# Designing a minibinder for a bacterial SCP orthologue domain

The surface this binder covers has three parts: a helical patch of arginines, a proline-rich loop, and strands that mix small side chains with charged ones. It belongs to a bacterial SCP orthologue domain-containing protein from Micromonosporaceae.

Target sequence: MPCRTGRARPRANVGNPTGGSYRPVVSSPHIKSAAVTAALVALDEGRTPERPVLRDAVRTLLATLAERAPGRSVEVRVPPYGAVQCIPGPRHTRGTPPNVVEMSPEVWLALASGRLEWGTAITEGRVRVSGTRADLSAHLPLELG

Starting binder, 78 residues: MRELLEFLARMIEEDLRRGREPDERRVYRIIRRLRGEYRELADDYAGFIFLMLRRGRYRAALEYSRRFVEAVRRLDAQ

The predicted pose of the binder on its target:
């Protein structure tokens, strides 16, 4: 079950496999991830990253979002690779969060990196949102290198 | 892979139609077969469906199962 056991946290705790160029708190592998770097290069070149690279990049960036905006008020889904809960607010019960954001892997990479603005993604119908609090604008981009 | 995903979707749909929570053991057996027979892509699809089920998002699990069936059909047609 790749997404259900602490995926929001494990990447930051994977033993720091990439040498950090940041302060210890922000020098985690997810900022310097080779997968994120490779995926963004592919995106800039108009190519689709290889599946393992895309998967790892998506998951690393989702974990980063959950780490920087911890909470359970919004569920962000990027099928088929992962989903996280994030952002402070009322916790939801009984199986369906009222605030869901869903997007493709390419859109997620673009938003997380700042190549696509949240408002533009909404206006162009590139993100599916449900609920009044399904808004990631205050937490994007994730300030990647 | 498509046939197993179709079967999984039908199992979830039937449980929901009858007002039952999906039977986790039966669903898990199909998920294990997907992972064992169709690595990489099937593992990602199965993992995402199971995540929805473990979070209690049963309608979402059904919806994504159906969307993944359609995605596989498009790949087969290429």
């Amino acid at each position: 079950m790749p997404c259900r056991t602490g995926r929001a946290r494990p990447r930051a705790n994977v033993g720091n496999p990439t040498g950090g160029s940041y302060r210890p708190v922000v020098s985690s592998p997810h900022i310097k991830s080779a997968a994120v770097t490779a995926a963004l290069v592919a995106l800039d070149e108009g190519r689709t990253p290889e599946r393992p690279v895309l998967r790892d990049a998506v998951r690393t960036l989702l974990a980063t979002l959950a780490e920087r905006a911890p909470g359970r008020s919004v569920e962000v889904r990027v099928p088929p690779y992962g989903a996280v809960q994030c952002i402070p607010g009322p916790r939801h019960t009984r199986g369906t969060p009222p605030n869901v954001v869903e997007m493709s892997p390419e859109v997620w990479l673009a938003l997380a990196s700042g190549r696509l603005e949240w408002g533009t993604a909404i206006t162009e119908g590139r993100v599916r949102v449900s609920g009044t609090r399904a808004d990631l604008s205050a937490h994007l981009p994730l300030e990647l290198g | 892979m498509r046939e197993l995903l179709e079967f999984l979707a039908r199992m979830i749909e039937e449980d929901l139609r009858r007002g039952r929570e999906p039977d986790e053991r039966r669903v898990y057996r199909i998920i294990r077969r997907l992972r064992g027979e169709y690595r990489e892509l099937a593992d990602d699809y199965a993992g995402f469906i199971f995540l929805m089920l473990r979070r209690g998002r049963y309608r979402a699990a059904l919806e994504y199962s159906r969307r993944f069936v359609e995605a596989v059909r498009r790949l087969d047609a290429q």

The binder meets this surface mainly through its third and fourth helices. Every structure and outcome here is computed by prediction, and none is measured in an experiment. Each round makes one or two replacements in the current lead, the best binder so far.

## Arginine 59 to aspartate, arginine 67 to glutamine

Do these replacements give better affinity than the starting design has? Yes, predicted affinity is better.

Both sit in helix 4, where position 59 has no stable target contact in either form. Binder Arg67 forms a salt bridge with target Glu102, whereas Gln67 only grazes that residue and target Pro79. The binder shifts, and its Phe68 leaves target Pro79 and Pro80. These losses do not explain the gain, but the pair is carried forward.

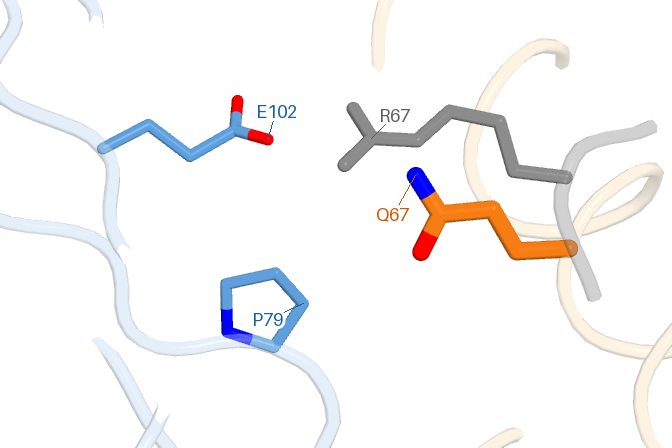
Arginine 67 to glutamine near target Pro79 and Glu102, with the old side chain gray, the new one orange and target residues blue. Each close-up shows one of several predicted models, with close polar atoms joined by dashes; the description keeps to bonds found in a majority of the models.

## Aspartate 59 to alanine, alanine 60 to tyrosine

How does this variant compare with the current lead? Its predicted affinity falls far short.

Position 59 still holds no contact. Next door in helix 4, Ala60 only brushes target Arg77, while Tyr60 lies against it, as does binder Phe48 in the shifted complex. The bulky ring may disturb the fit, though the loss of Asp59 could also matter. Neither replacement is kept.

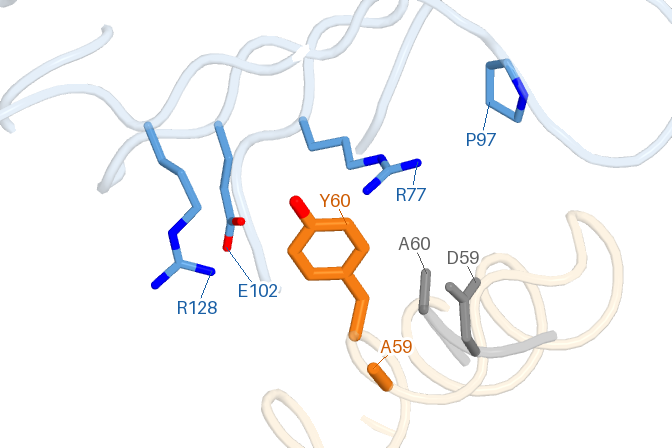
Alanine 60 to tyrosine and aspartate 59 to alanine, with target Arg77, Pro97, Glu102 and Arg128.

## Phenylalanine 48 to leucine, aspartate 59 to glutamate

What is the binding outcome of this pair? A predicted reduction.

In helix 3, Leu48 covers target Pro79, Pro80 and Gly82 just as Phe48 does, and Glu59 finds no steady partner. The binder moves, however, and its Asp44 loses a salt bridge to target Arg55. A flat aromatic ring plausibly suits the prolines better than a branched chain, although this round cannot separate the two replacements. The lead stands.

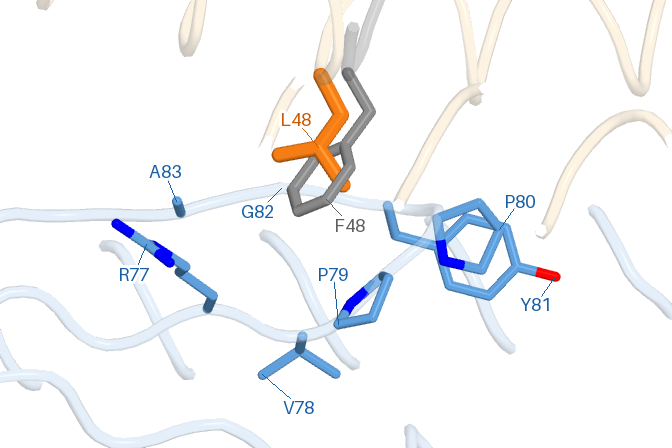
Phenylalanine 48 to leucine beside target residues Arg77 through Ala83.

## Leucine 53 to methionine

Does this variant retain, exceed or fall short of the current lead's binding? It roughly retains it in the prediction.

Neither side chain at this helix 3 position makes lasting contact with the target, so a swap between similar hydrophobic residues probably matters little. A shift brings binder Leu41 against target Arg51 without clear benefit. Leu53 stays.

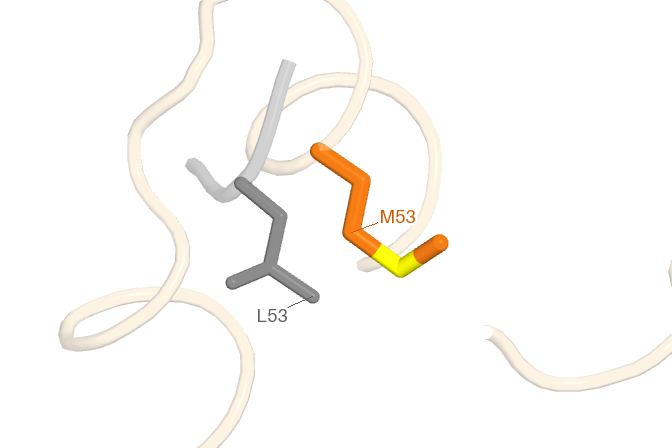
Leucine 53 to methionine, with no target residue near enough to draw.

## Phenylalanine 48 to tyrosine, methionine 52 to glutamate

Does this pair improve on the current lead's affinity? No, predicted affinity is far poorer.

In the lead's helix 3, Phe48 covers target Pro79, Pro80 and Gly82, and Met52 lies against target Arg77. The variant cannot be placed reliably, so its contacts are unknown. Burying a new hydroxyl or charge means stripping water from it, which could make either replacement costly. Both are dropped.

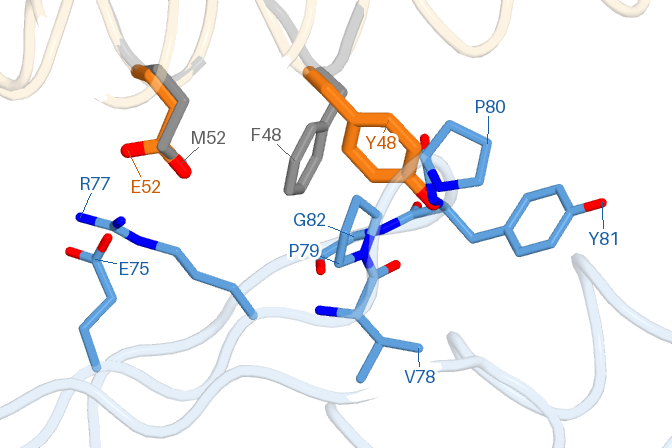
Phenylalanine 48 to tyrosine and methionine 52 to glutamate, overlaid on the earlier pose, with target Glu75 and Arg77 through Gly82.

## Glutamate 40 to leucine, aspartate 59 to leucine

How does the variant with these leucines compare with the current lead? It falls far short in computed affinity.

Glu40, in helix 3, forms a salt bridge with target Arg55 that leucine cannot make, while binder Asp59 has no steady contact to lose. No dependable binding arrangement emerges. Removing an acid from beside the arginine patch is a likely contributor, but its share is unknown. The lead is unchanged.

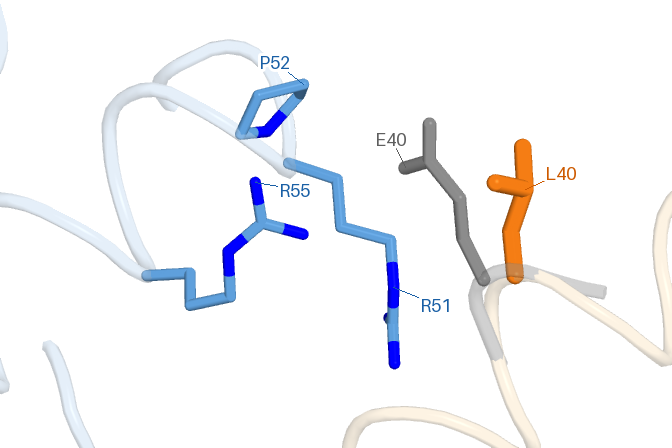
Glutamate 40 to leucine near target Arg51, Pro52 and Arg55.

## Methionine 52 to glutamine, tyrosine 64 to tryptophan

What do these replacements do to binding? They bring a large predicted reduction.

In helix 4, Trp64 preserves the tyrosine's packing against target Pro79 and Glu102 and its hydrogen bond to the latter. Binder Gln52 only skims target Glu75, Arg77 and Ala83, where Met52 rests against Arg77. The binder shifts, bringing its Leu51 onto target Gly6. Lost methionine packing is a plausible cause, though the larger ring may contribute. Neither is kept.

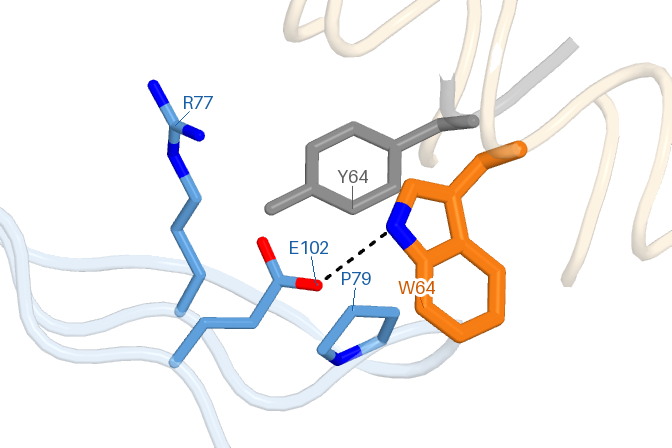
Tyrosine 64 to tryptophan with target Arg77, Pro79 and Glu102.

## Tyrosine 45 to alanine, arginine 57 to isoleucine

Does this variant match, beat or trail the current lead? Its predicted binding trails by a wide margin.

Tyr45 in helix 3 leans on target Pro80, which alanine scarcely reaches. In the following loop, Ile57 trades the arginine's closeness to like-charged target Arg77 for packing on target Pro97. As the binder moves, its Phe48 gains target Ala83 but its Met52 leaves target Arg77. The lost packing may outweigh any relief from repulsion, and the pair is discarded.

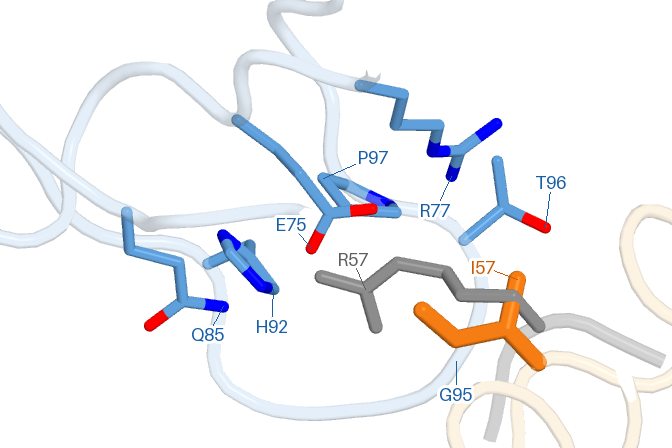
Arginine 57 to isoleucine among target residues including Glu75, Arg77 and Pro97.

## Glutamate 40 to arginine, glutamate 63 to aspartate

Do these replacements give better affinity than the current lead has? No, modelled affinity is poorer.

Binder Arg40 loses the bridge to target Arg55 and merely grazes target Pro52. In helix 4, the shorter Asp63 gives up a bridge to target Arg128, while escaping like-charged target Glu102. New contacts, from binder Glu37 to target Arg51 and binder Phe48 to target Ala83, apparently do not compensate. Both glutamates stay.

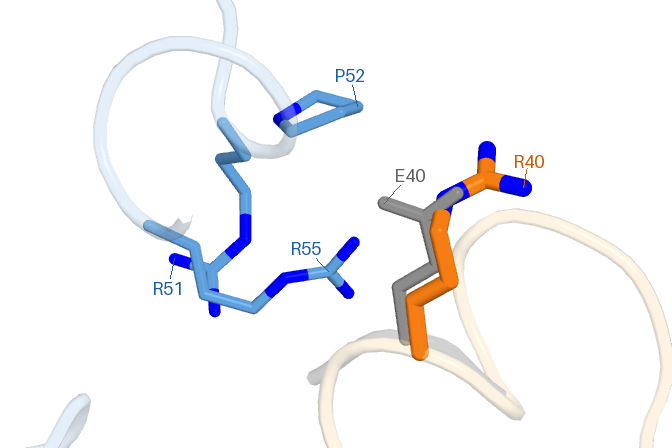
Glutamate 40 to arginine near target Arg51, Pro52 and Arg55.

## Aspartate 43 to serine, glutamine 67 to glutamate

How does this variant measure up to the current lead? It outperforms it in predicted affinity.

Asp43 in helix 3 lightly touches target Arg7, whereas Ser43 has no stable contact. Binder Glu67 puts a negative charge near target Glu102, which is normally unfavorable. The binder shifts and its Leu41 settles against target Arg51, but that contact also arises with Met53, to no clear benefit. The contacts leave this gain unexplained. Both replacements join the lead.

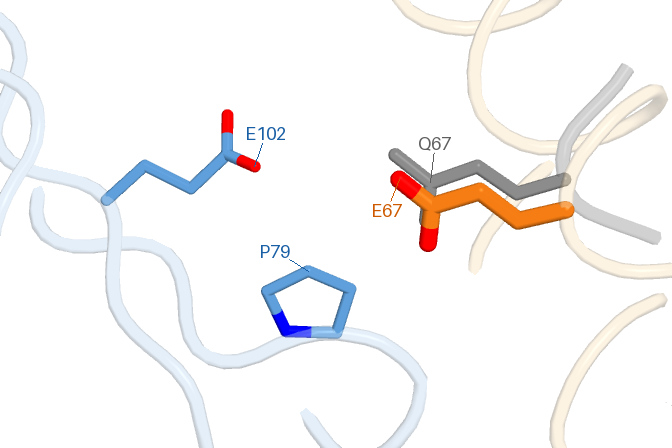
Glutamine 67 to glutamate near target Pro79 and Glu102.

## Aspartate 44 to leucine

What is the binding outcome of this replacement? A large predicted reduction.

From helix 3, Asp44 forms salt bridges with target Arg51 and Arg55 while nestling against target Pro80 and Tyr81. Leucine has a similar branched shape but no charge, and the variant finds no reliable position on the target. This suggests that the carboxylate anchors the binder to the arginine patch. Asp44 stays.

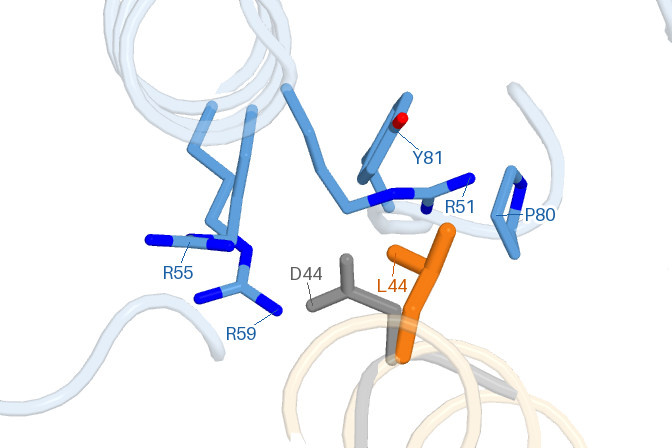
Aspartate 44 to leucine, overlaid on the earlier pose, with target Arg51, Arg55, Arg59, Pro80 and Tyr81.

## Arginine 55 to threonine, valine 69 to isoleucine

Does this variant retain, exceed or fall short of the current lead's binding? It is predicted to retain about the same strength.

The binder's Arg55, in helix 3, forms a salt bridge with target Glu75, and Thr55 puts no steady contact in its place. Position 69 in helix 4 has no lasting target contact either way. The bridge therefore seems to add little, as is common for charge pairs exposed to water. The lead stands.

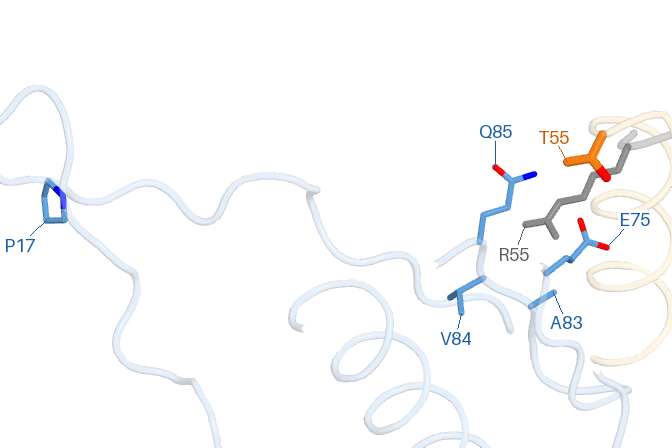
Arginine 55 to threonine with target Pro17, Glu75, Ala83, Val84 and Gln85.

## Arginine 55 to methionine, arginine 57 to aspartate

Does this pair raise affinity above that of the current lead? No, computed affinity is much poorer.

Binder Met55 rests on target Glu75 instead of pairing with its charge. In this lead, loop residue Arg57 also bridges to Glu75 and lies against target Pro98. Asp57 exchanges these contacts for a bridge to target Arg77, and the binder shifts. That turns a repulsion into an attraction, but stripping Glu75 of both arginine partners may cost more. The pair is dropped.

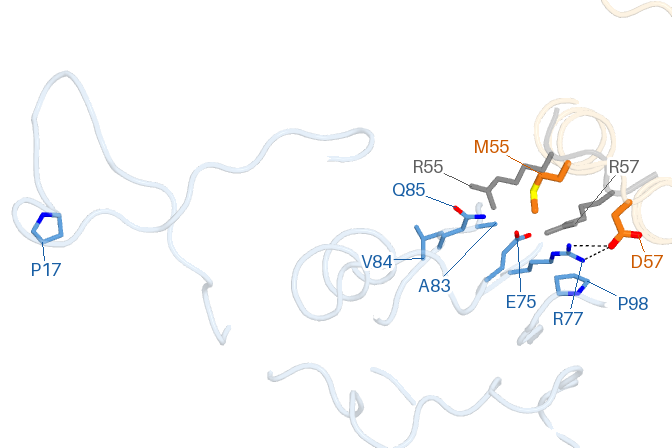
Arginine 55 to methionine and arginine 57 to aspartate, with target residues including Glu75, Arg77 and Pro98.

## Arginine 55 to tryptophan

How does the tryptophan variant compare with the current lead? It comes out ahead in predicted affinity.

In place of the salt bridge, binder Trp55 spreads across target Glu75, Ala83, Val84 and Gln85. Binder Leu51 gains contact with target Ala83, and binder Glu63 is no longer close to target Glu102. The broad indole ring probably covers these strands in a way that threonine and methionine cannot, while binder Arg57 still pairs with Glu75. Trp55 is carried forward.

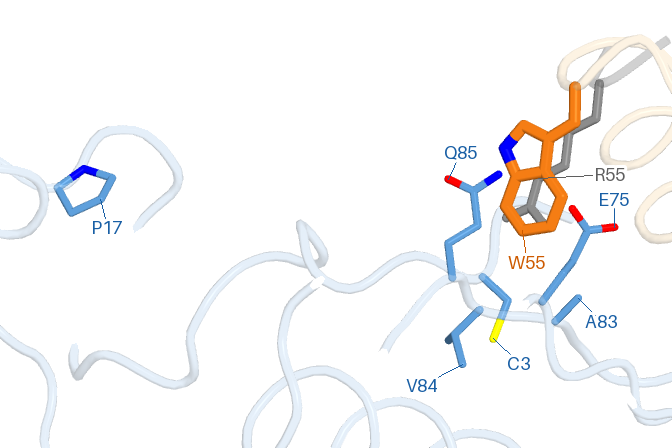
Arginine 55 to tryptophan with target Cys3, Pro17, Glu75, Ala83, Val84 and Gln85.

## Glutamate 40 to alanine

What does this replacement do to binding? It reduces predicted binding.

Binder Ala40 cannot form the bridge to target Arg55 and only brushes target Arg51 as the binder shifts. This round isolates position 40 and agrees with the paired rounds that put leucine or arginine there: an acid appears to suit this positive patch. Glu40 stays.

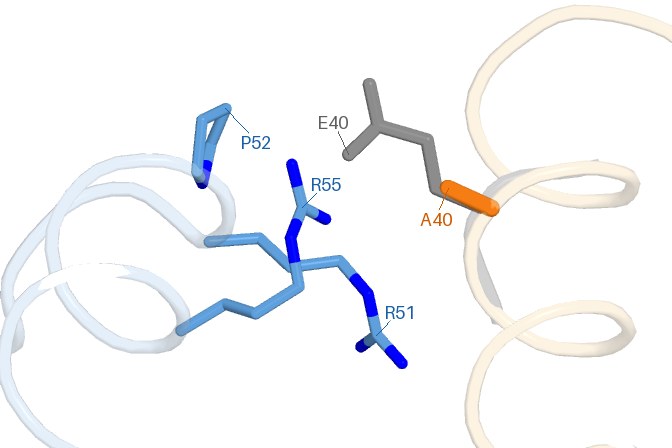
Glutamate 40 to alanine near target Arg51, Pro52 and Arg55.

## Aspartate 44 to valine

Does this variant equal, exceed or fall short of the current lead? Its predicted binding falls far short.

Valine cannot reproduce the aspartate's bridges to target Arg51 and Arg55, and no trustworthy complex results. With hydrophobic side chains of two sizes faring alike, the missing charge is a likelier cause than bulk. Asp44 is retained.

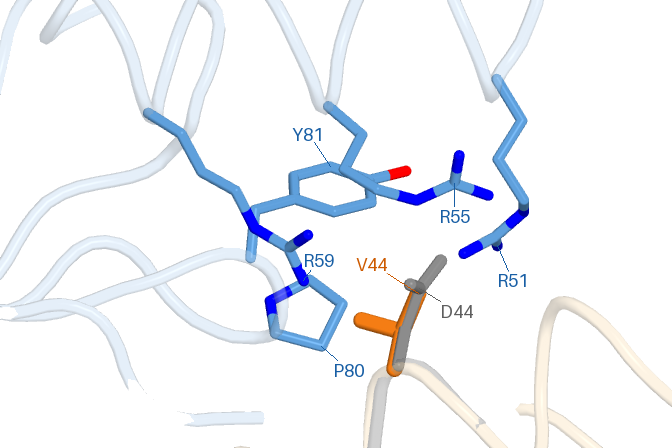
Aspartate 44 to valine, overlaid on the earlier pose, with target Arg51, Arg55, Arg59, Pro80 and Tyr81.

## The resulting design

The best design carries aspartate 43 to serine, arginine 55 to tryptophan, arginine 59 to aspartate and arginine 67 to glutamate. Its predicted binding is far better than the starting design's, and its interface is modelled with confidence.

Final sequence: MRELLEFLARMIEEDLRRGREPDERRVYRIIRRLRGEYRELASDYAGFIFLMLRWGRYDAALEYSREFVEAVRRLDAQ

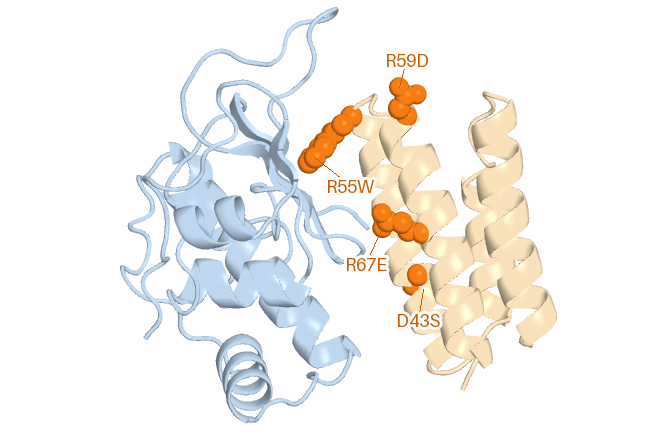
The final complex, with the target pale blue, the binder pale orange and side chains that differ from the start as orange spheres.

## What this target wants from a binder

The predictions favor acids facing the target's arginine patch: above all binder Asp44, which pairs with target Arg51 and Arg55, and then Glu40. They also favor a broad aromatic side chain at binder position 55, covering target Glu75 and Ala83 through Gln85. Single replacements support each of these choices.

Between those sites, the favored binder sets Tyr45, Phe48 and Tyr64 around target Pro79 and Pro80, and Met52 against target Arg77. Its Arg57 pairs with target Glu75, and its Glu63 with target Arg128. These preferences are less certain because they come from paired replacements. So do binder Ser43, Asp59 and Glu67, which accompany gains that their contacts do not explain.

The predictions argue against removing the acids at binder positions 40 and 44. More tentatively, they disfavor polar residues at 52, bulk at 60, loss of the arginine at 57 and changes to the rings at 45, 48 and 64, even when the variant gains a new contact.